# Nanobody design review: a DUF493 domain-containing protein from Cytophagales

Target sequence: MDQSTDSFKEKLDNTHSFPTLYVFKFIVKPDQVNEIEKLFPKHEVTQKSSSGGKYVSTTVKIMAASSQEIIDHYQEAAKIEGIISL

Starting nanobody: QVQLVESGGGSVQAGGSLRLSCAASGSTSSLYAYGWFRQAPGKEREGVAALRKLDGSTYYADSVKGRFTVSLDNAKNTVYLQMNSLKPEDTALYYCAADDAIGFVSLIPIGYDYWGQGTQVTVSA

Predicted structure:
């Protein structure tokens, strides 16, 4: 868990009451959409493709029980090789 | 419903400065991601700067690092782009974008759901 993740978690805890609806949005290459789907097997993953087809925006809505659940999902997503992150 | 309106564009000589504003109105309490994008004629829209409201994180394209600064006035629901040391290659139509995904921030435009109509910046040699 990196330091920016700890700061993000603290901000969530200080500003939100759980459980809460949380929206994940990940930008991936088209061949990585299935990796996002595997991380969220019980939730619908909606997609938008870029005009050039180079990227896909994936959106997943969950009812998050805690900020730690949110962080765990981000940490699993970070393991996807080649995932586009800022 | 969210509306974004950019302002502050104009013509300036190389080396000059401009400050762009993007005023958000409507259901703005849910907005967490902000980005500035630009598009020159015949080119694809590209990310310039982005800001995540929750933690204040900012991100910049390499071509503008050190020259441009993105900031948010949360009380006014207005995001700014301070552009210094402008170059002719900065000439473009500049767009503000926003999104309601709390953890999201990106220089890639596909992720943003709300967009302004753009404000023109022209930098002459």
């Amino acid at each position: 868990m990196d330091q920016s993740t700890d700061s993000f978690k603290e901000k969530l805890d200080n500003t939100h009451s759980f459980p809460t609806l949380y929206v994940f949005k990940f930008i991936v290459k088209p061949d990585q959409v299935n990796e996002i789907e595997k991380l969220f097997p019980k939730h619908e993953v909606t997609q938008k493709s870029s005009s050039g087809g180079k990227y896909v925006s994936t959106t997943v809505k969950i009812m998050a029980a805690s900020s730690q659940e949110i962080i765990d999902h981000y940490q699993e997503a970070a393991k996807i090789e080649g995932i586009i992150s800022l | 419903q969210v509306q974004l309106v950019e302002s502050g564009g104009g013509s300036v000589q190389a080396g000059g400065s401009l400050r762009l504003s993007c005023a958000a109105s409507g259901s703005t309490s849910s907005l967490y991601a902000y980005g500035w994008f630009r598009q020159a004629p015949g080119k694809e829209r590209e990310g310039v700067a982005a800001l995540r409201k929750l933690d204040g994180s900012t991100y910049y394209a390499d071509s503008v690092k050190g020259r441009f600064t993105v900031s948010l006035d949360n009380a006014k629901n207005t995001v700014y782009l301070q552009m210094n040391s402008l170059k002719p290659e900065d000439t473009a139509l500049y767009y503000c974008a926003a999104d309601d995904a709390i953890g999201f921030v990106s220089l890639i435009p596909i992720g943003y759901d709300y967009w302004g109509q753009g404000t023109q910046v022209t930098v002459s040699a």

The site on this DUF493 protein spans helix, strand and loop. On the helical side, target F8, K11 and L12 meet the nanobody's CDR2. Along the strands, CDR3 covers target Y22, K25 and I27 and reaches K48, S49 and S57. The lysine K25 offers both a positive charge and a hydrocarbon stem to lie against. Target loops add H16, S50, Y55 and the terminal stretch I84, S85 and L86.

All structures and binding effects described here are computed predictions, and none has been measured.

## 1. Y59W + I110Y

The predicted grip of the Y59W + I110Y mutant on the target loosens greatly. In the starting design, Y59 of CDR2 rests on target L86, while I110 of CDR3 lies among target I27, K48, S49, S50 and S57. With larger aromatic side chains at both positions, no reliable binding arrangement emerges. Crowding is a plausible cause, but the two edits cannot be judged separately. Neither is kept.

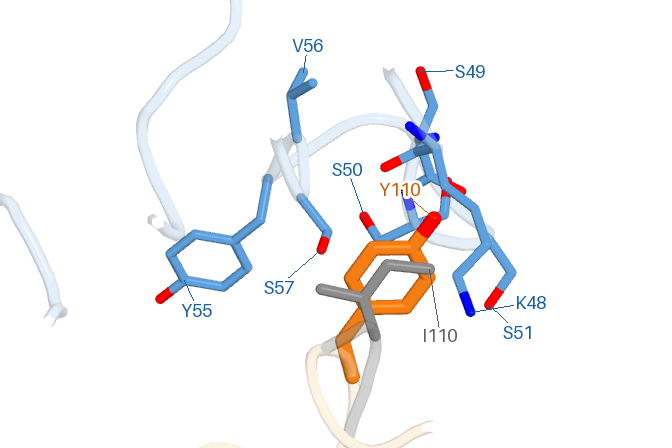
I110Y beside target K48, S49, S50, Y55 and S57, with the old side chain in gray, the new one in orange and target residues in blue. Throughout, dashed lines are the polar contacts of just the one model drawn; the text counts only contacts that most of the models share.

## 2. D99I

The modelled interface of D99I is likely far worse than that of the starting design. D99, in CDR3, lies against target K25 and forms a salt bridge with it. Isoleucine has no charge to offer the lysine, and the mutant cannot be placed on the target with confidence. This suggests that the charge pair helps anchor the loop, and D99 stays.

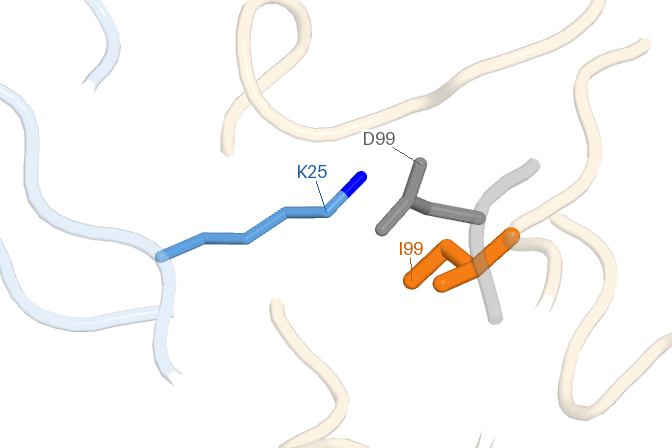
D99I shown with target K25.

## 3. I110F

Our model estimates that I110F diminishes binding. The phenylalanine keeps this CDR3 position against target K48, S49, S50 and S57 and adds Y55 and V56, but both it and binder I108 lose touch with target I27. Elsewhere, binder D55 meets target F8 and binder S106 hydrogen-bonds to target S85. The ring may seat the loop less well despite these additions. The starting design remains the best design so far.

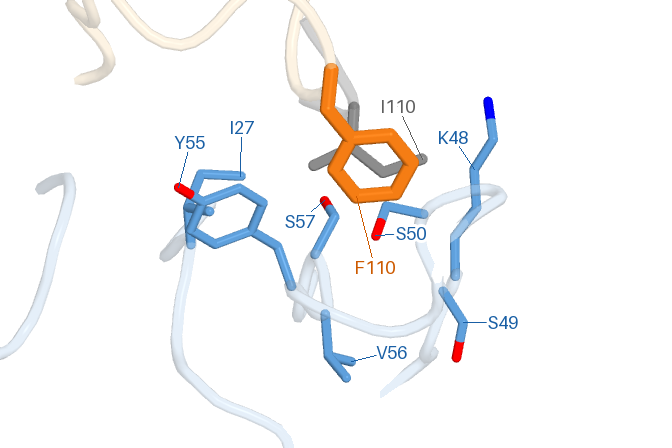
I110F among target I27, K48, S49, S50, Y55, V56 and S57.

## 4. G103R

With G103R, the computed grip on the target loosens. G103 in CDR3 makes a backbone hydrogen bond to target Y22, whereas arginine only leans on that tyrosine, and the nanobody shifts. Binder A101 and I102 pick up target V23 and L86 respectively, but binder R52 and L54 come off target F8. L54 also leaves target K11, whose positive charge now sits near that of R52. Making room for arginine appears to unsettle CDR2, and the edit is dropped.

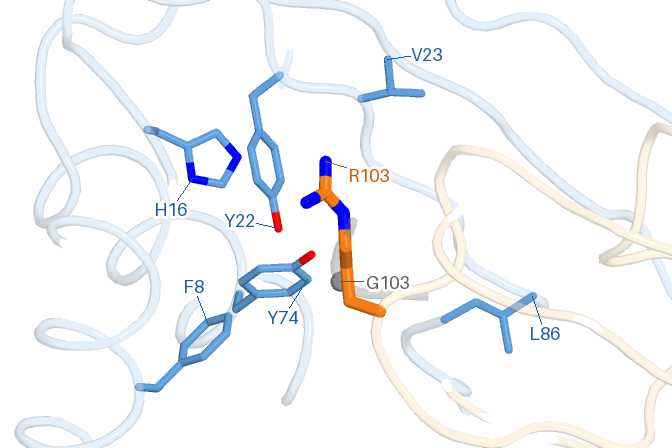
G103R with target F8, H16, Y22, V23, Y74 and L86.

## 5. G103P

G103P is predicted to give a far worse interface than the best design so far. Where glycine bonds through its backbone to target Y22, the proline mutant yields no trustworthy complex to inspect. Proline lacks a backbone NH and restricts the shape of the chain, and either property could disturb this part of CDR3. Glycine is retained.

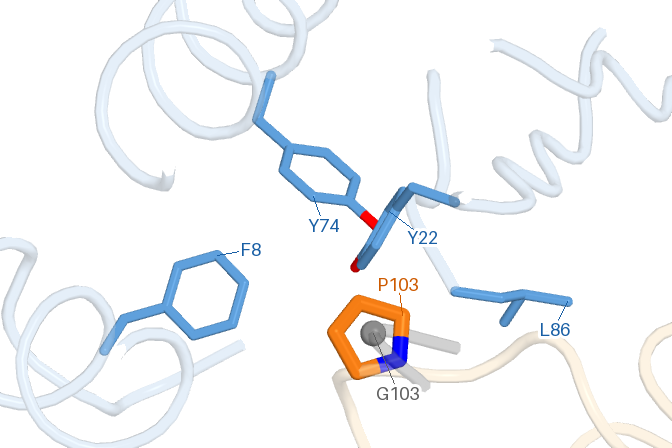
G103P near target F8, Y22, Y74 and L86.

## 6. V105I

By our model's estimate, V105I boosts binding. Valine at this CDR3 position sits against target L86, while the longer isoleucine only grazes target S85. Its neighbor, binder S106, gains a hydrogen bond to S85. The benefit may therefore come from a small adjustment of the loop against the target's tail, although the same bond also appears in the weaker I110F mutant. V105I is carried forward as the best design so far.

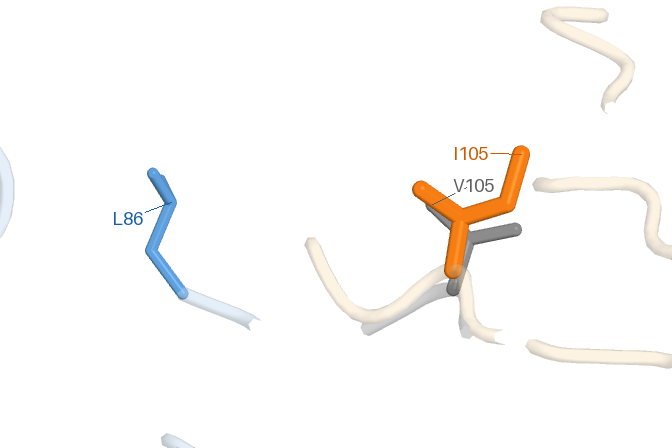
V105I next to target L86.

## 7. I108L

The expected grip of the I108L mutant neither tightens nor loosens appreciably. Leucine at this CDR3 position covers the same target residues as isoleucine, namely I27, Y55 and I84, so this hydrophobic patch seems to accept either branching pattern. The backbone hydrogen bond from binder G111 to target K25 disappears without an evident net cost. With no advantage from the swap, I108 stays.

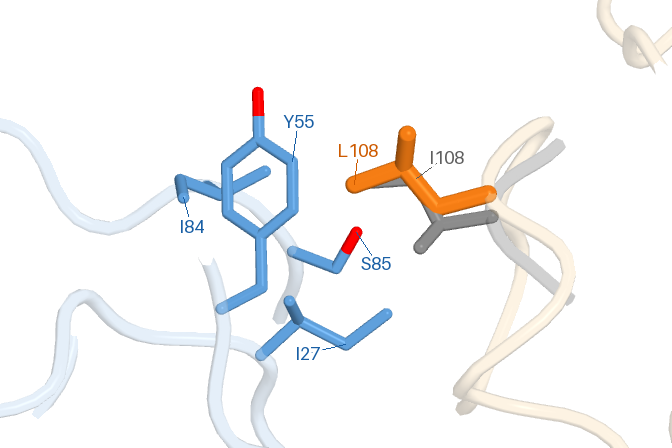
I108L with target I27, Y55, I84 and S85.

## 8. Y32D

The computed interface for Y32D is likely much worse than that of the best design so far. Y32 in CDR1 hydrogen-bonds to target H16, and the shorter aspartate makes no lasting contact. CDR3 changes too: G103 loses its backbone bond to target Y22, while the backbone of I102 bonds to target Y22 and Y74. The tyrosine probably both reaches the target and helps position CDR3, and it is kept.

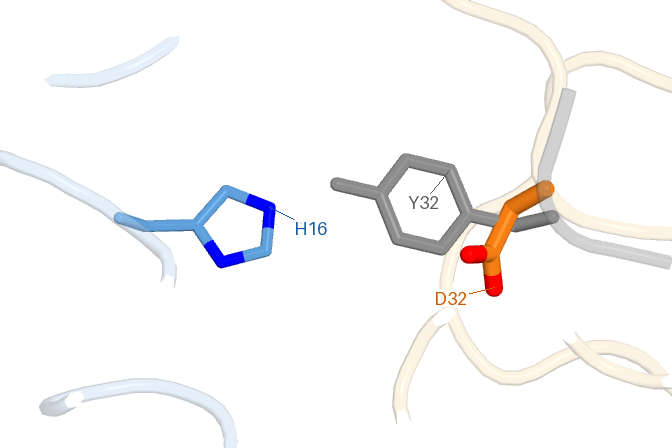
Y32D shown with target H16.

## 9. L54S + I102L

Our model estimates that L54S + I102L sharply diminishes binding. L54 in CDR2 covers target F8, K11 and L12. I102 in CDR3 rests on target H16 and Y22 and shares a backbone hydrogen bond with target V23. The double mutant has no dependable placement. A small polar serine would plausibly leave the helix patch uncovered, but the altered branching at 102 could also contribute. Both edits are discarded.

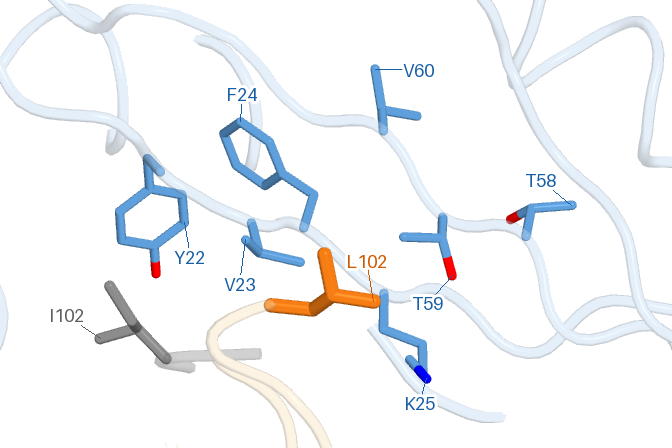
I102L, with the mutant laid onto the earlier design's pose, near target Y22, V23, F24 and K25.

## 10. G103L

The modelled grip loosens greatly with G103L. Leucine reaches target F8 and Y74, but the backbone hydrogen bond to target Y22 is gone. In CDR2, R52 loses target F8 and L54 loses target L12. Taken with arginine and proline, this suggests that the position depends on glycine's small size or backbone freedom, even when a new side chain finds hydrophobic partners. The edit is not kept.

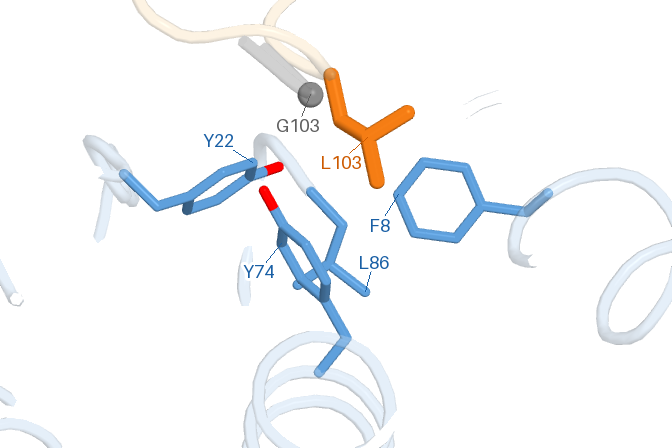
G103L among target F8, Y22, Y74 and L86.

## 11. Y34F + D100T

The predicted interface of Y34F + D100T is likely better than that of the best design so far. Position 34 in CDR1 has no persistent target contact as either tyrosine or phenylalanine. D100 in CDR3 just brushes target V23, and threonine makes no steady contact at all. The pair removes a ring hydroxyl and a negative charge, but the contacts do not explain the gain, and neither edit can be credited alone. Both are carried forward with V105I.

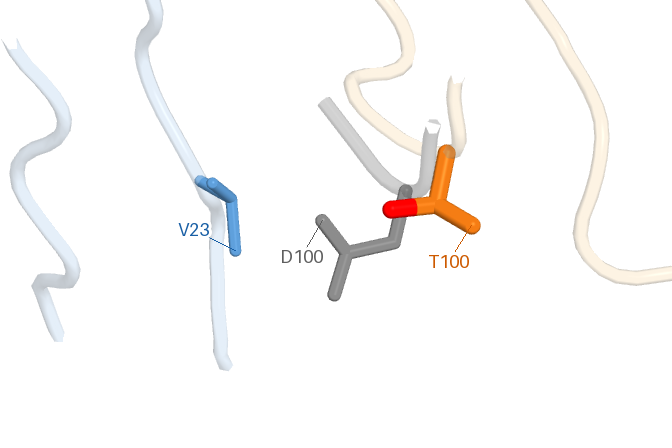
D100T beside target V23.

## 12. D113N

In our model, D113N boosts binding. D113 in CDR3 forms salt bridges with target K25 and K48, whereas the neutral asparagine only skims them. Elsewhere, binder D55 settles against target F8, binder Y59 against target I84 and binder A101 against target K25. Binder D99 loses its packing against K25 but retains the salt bridge.

Charge pairs can contribute little once the cost of shedding water is paid, so giving these up may allow a better fit across the site. D113N joins the best design so far.

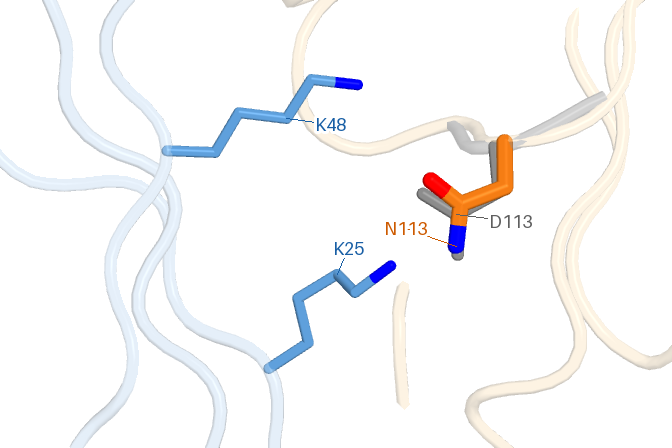
D113N with target K25 and K48.

## 13. D55Q

The D55Q mutant's grip on the target is predicted to loosen. Aspartate and glutamine both touch target F8 from this CDR2 position, so the difference seems to lie around them. Binder R52 leaves F8 for target L86 and a hydrogen bond to the backbone of target S85. Binder L54 gains a backbone bond to target K11, while binder G103 loses its bond to target Y22. The new contacts apparently do not repay the lost ones, and D55 stays.

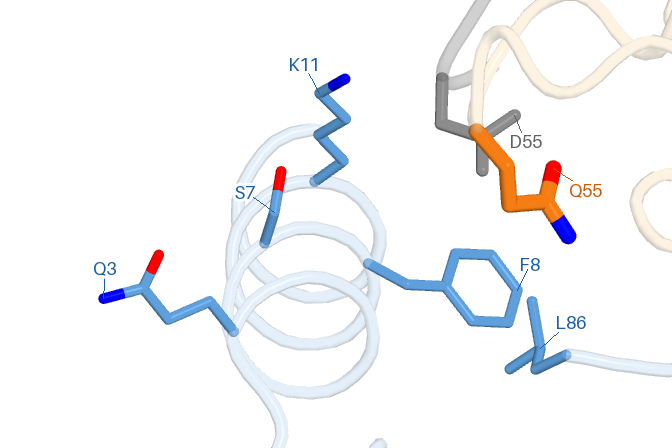
D55Q near target Q3, S7, F8, K11 and L86.

## 14. R52S

R52S is expected to make the interface far worse than that of the best design so far. The long arginine in CDR2 lies against the ring of target F8, and serine holds no stable contact. Binder D55 also loses F8, binder Y59 loses target I84 and binder I108 loses target Y55, although binder I110 regains target I27. The spread of these losses suggests that R52 helps seat both loops, and it is retained.

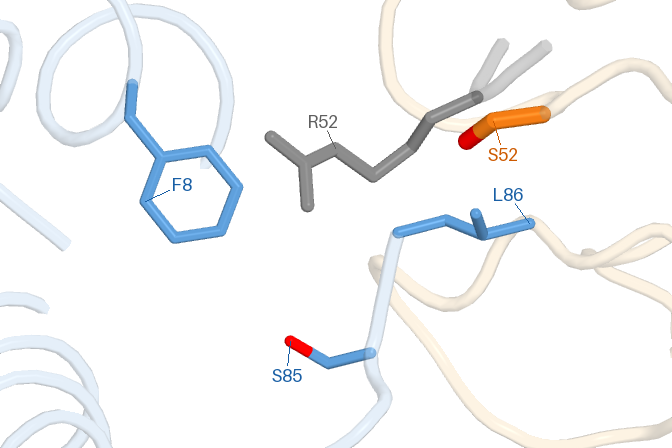
R52S with target F8, S85 and L86.

## 15. I108P

Our model estimates that I108P greatly diminishes binding. In the best design so far, I108 in CDR3 touches target I27 and Y55. Proline keeps Y55 and exchanges I27 for target I84, which binder Y59 gives up. Binder I110 spreads onto target I27, Y55 and V56. Since leucine is tolerated here, proline's shorter reach or constrained backbone is the likely difficulty. The edit is dropped.

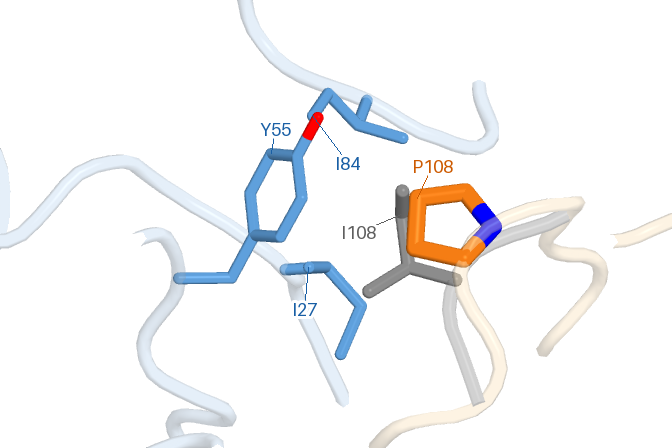
I108P beside target I27, Y55 and I84.

## 16. I102R

With I102R, the computed grip becomes much looser. Arginine preserves this CDR3 position's packing against target H16 and Y22, and adds hydrogen bonds to H16 and the backbone of target L21. Binder I108 takes over target I84 from binder Y59, and binder A101 leaves target K25. The contacts alone hardly account for so large a drop, but partly burying a charge in place of a hydrophobic side chain might. I102 stays.

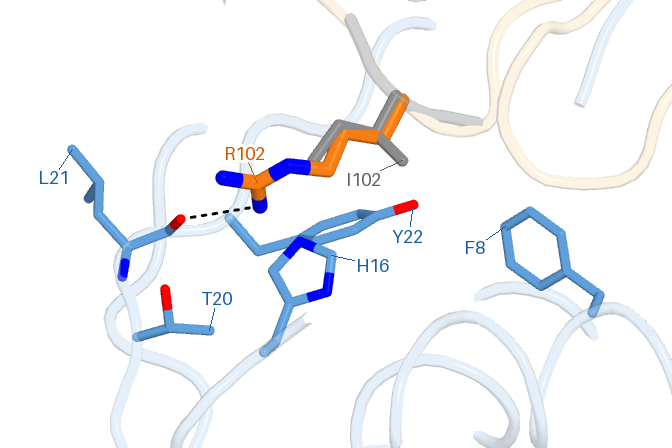
I102R among target F8, H16, T20, L21 and Y22.

## 17. F104R + I110L

The modelled interface of F104R + I110L is likely far worse than that of the best design so far. Within CDR3, F104 lies across target K25 and I27, and I110 against target K48, S49, S50 and S57. No convincing bound arrangement is found for the mutant. Arginine would put a positive charge beside K25 in place of an aromatic ring, a plausible penalty, though the effect of I110L is not isolated. Neither edit is kept.

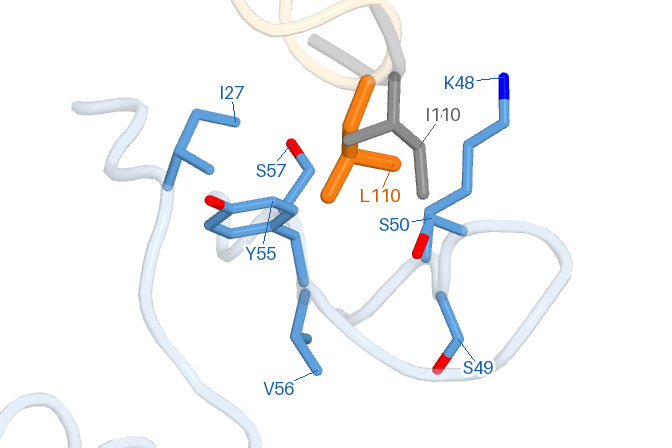
I110L, with the mutant laid onto the earlier design's pose, near target I27, K48, S49, S50 and S57.

## The resulting design

The best design overall is Y34F + D100T + V105I + D113N. It is predicted to bind far better than the starting nanobody, and its interface is modelled with confidence.

Final sequence: QVQLVESGGGSVQAGGSLRLSCAASGSTSSLYAFGWFRQAPGKEREGVAALRKLDGSTYYADSVKGRFTVSLDNAKNTVYLQMNSLKPEDTALYYCAADTAIGFISLIPIGYNYWGQGTQVTVSA

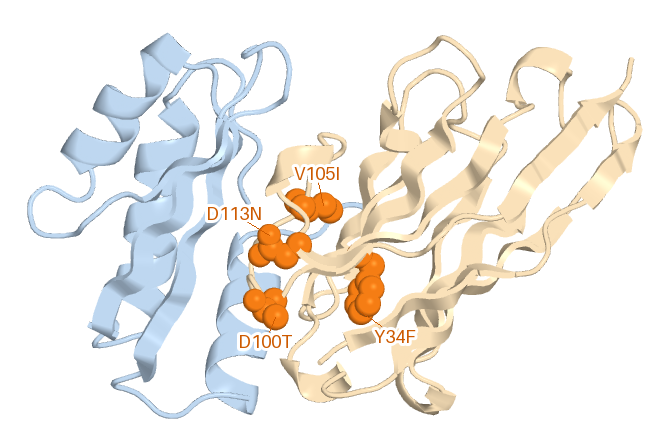
The whole final complex, with the target in pale blue, the binder in pale orange and the side chains that differ from the start as orange spheres.

## What this target wants from a binder

The predictions favor a CDR3 that surrounds target K25 with an acidic D99, a small A101, an aromatic F104 and the backbone of G111. Around target H16 and Y22, they favor a hydrophobic I102, glycine at 103 and the long reach of Y32 from CDR1. Branched aliphatic side chains suit the far end of CDR3: isoleucine or leucine at 108 against target I27 and Y55, and isoleucine over phenylalanine at 110. On the target helix around F8, the preferred CDR2 has a long R52, a hydrophobic L54 and aspartate over glutamine at 55. The case for L54 and F104 rests on their contacts and on paired edits only.

The predicted gains come from binder positions that end up with little direct contact: isoleucine at 105, neutral asparagine at 113, and F34 together with T100. The predictions argue against replacing G103, putting proline at 108, placing arginine at 102, shortening R52 or Y32, or making position 99 hydrophobic. They also caution against judging an edit by its added contacts, since larger side chains here often find new partners while displacing existing ones.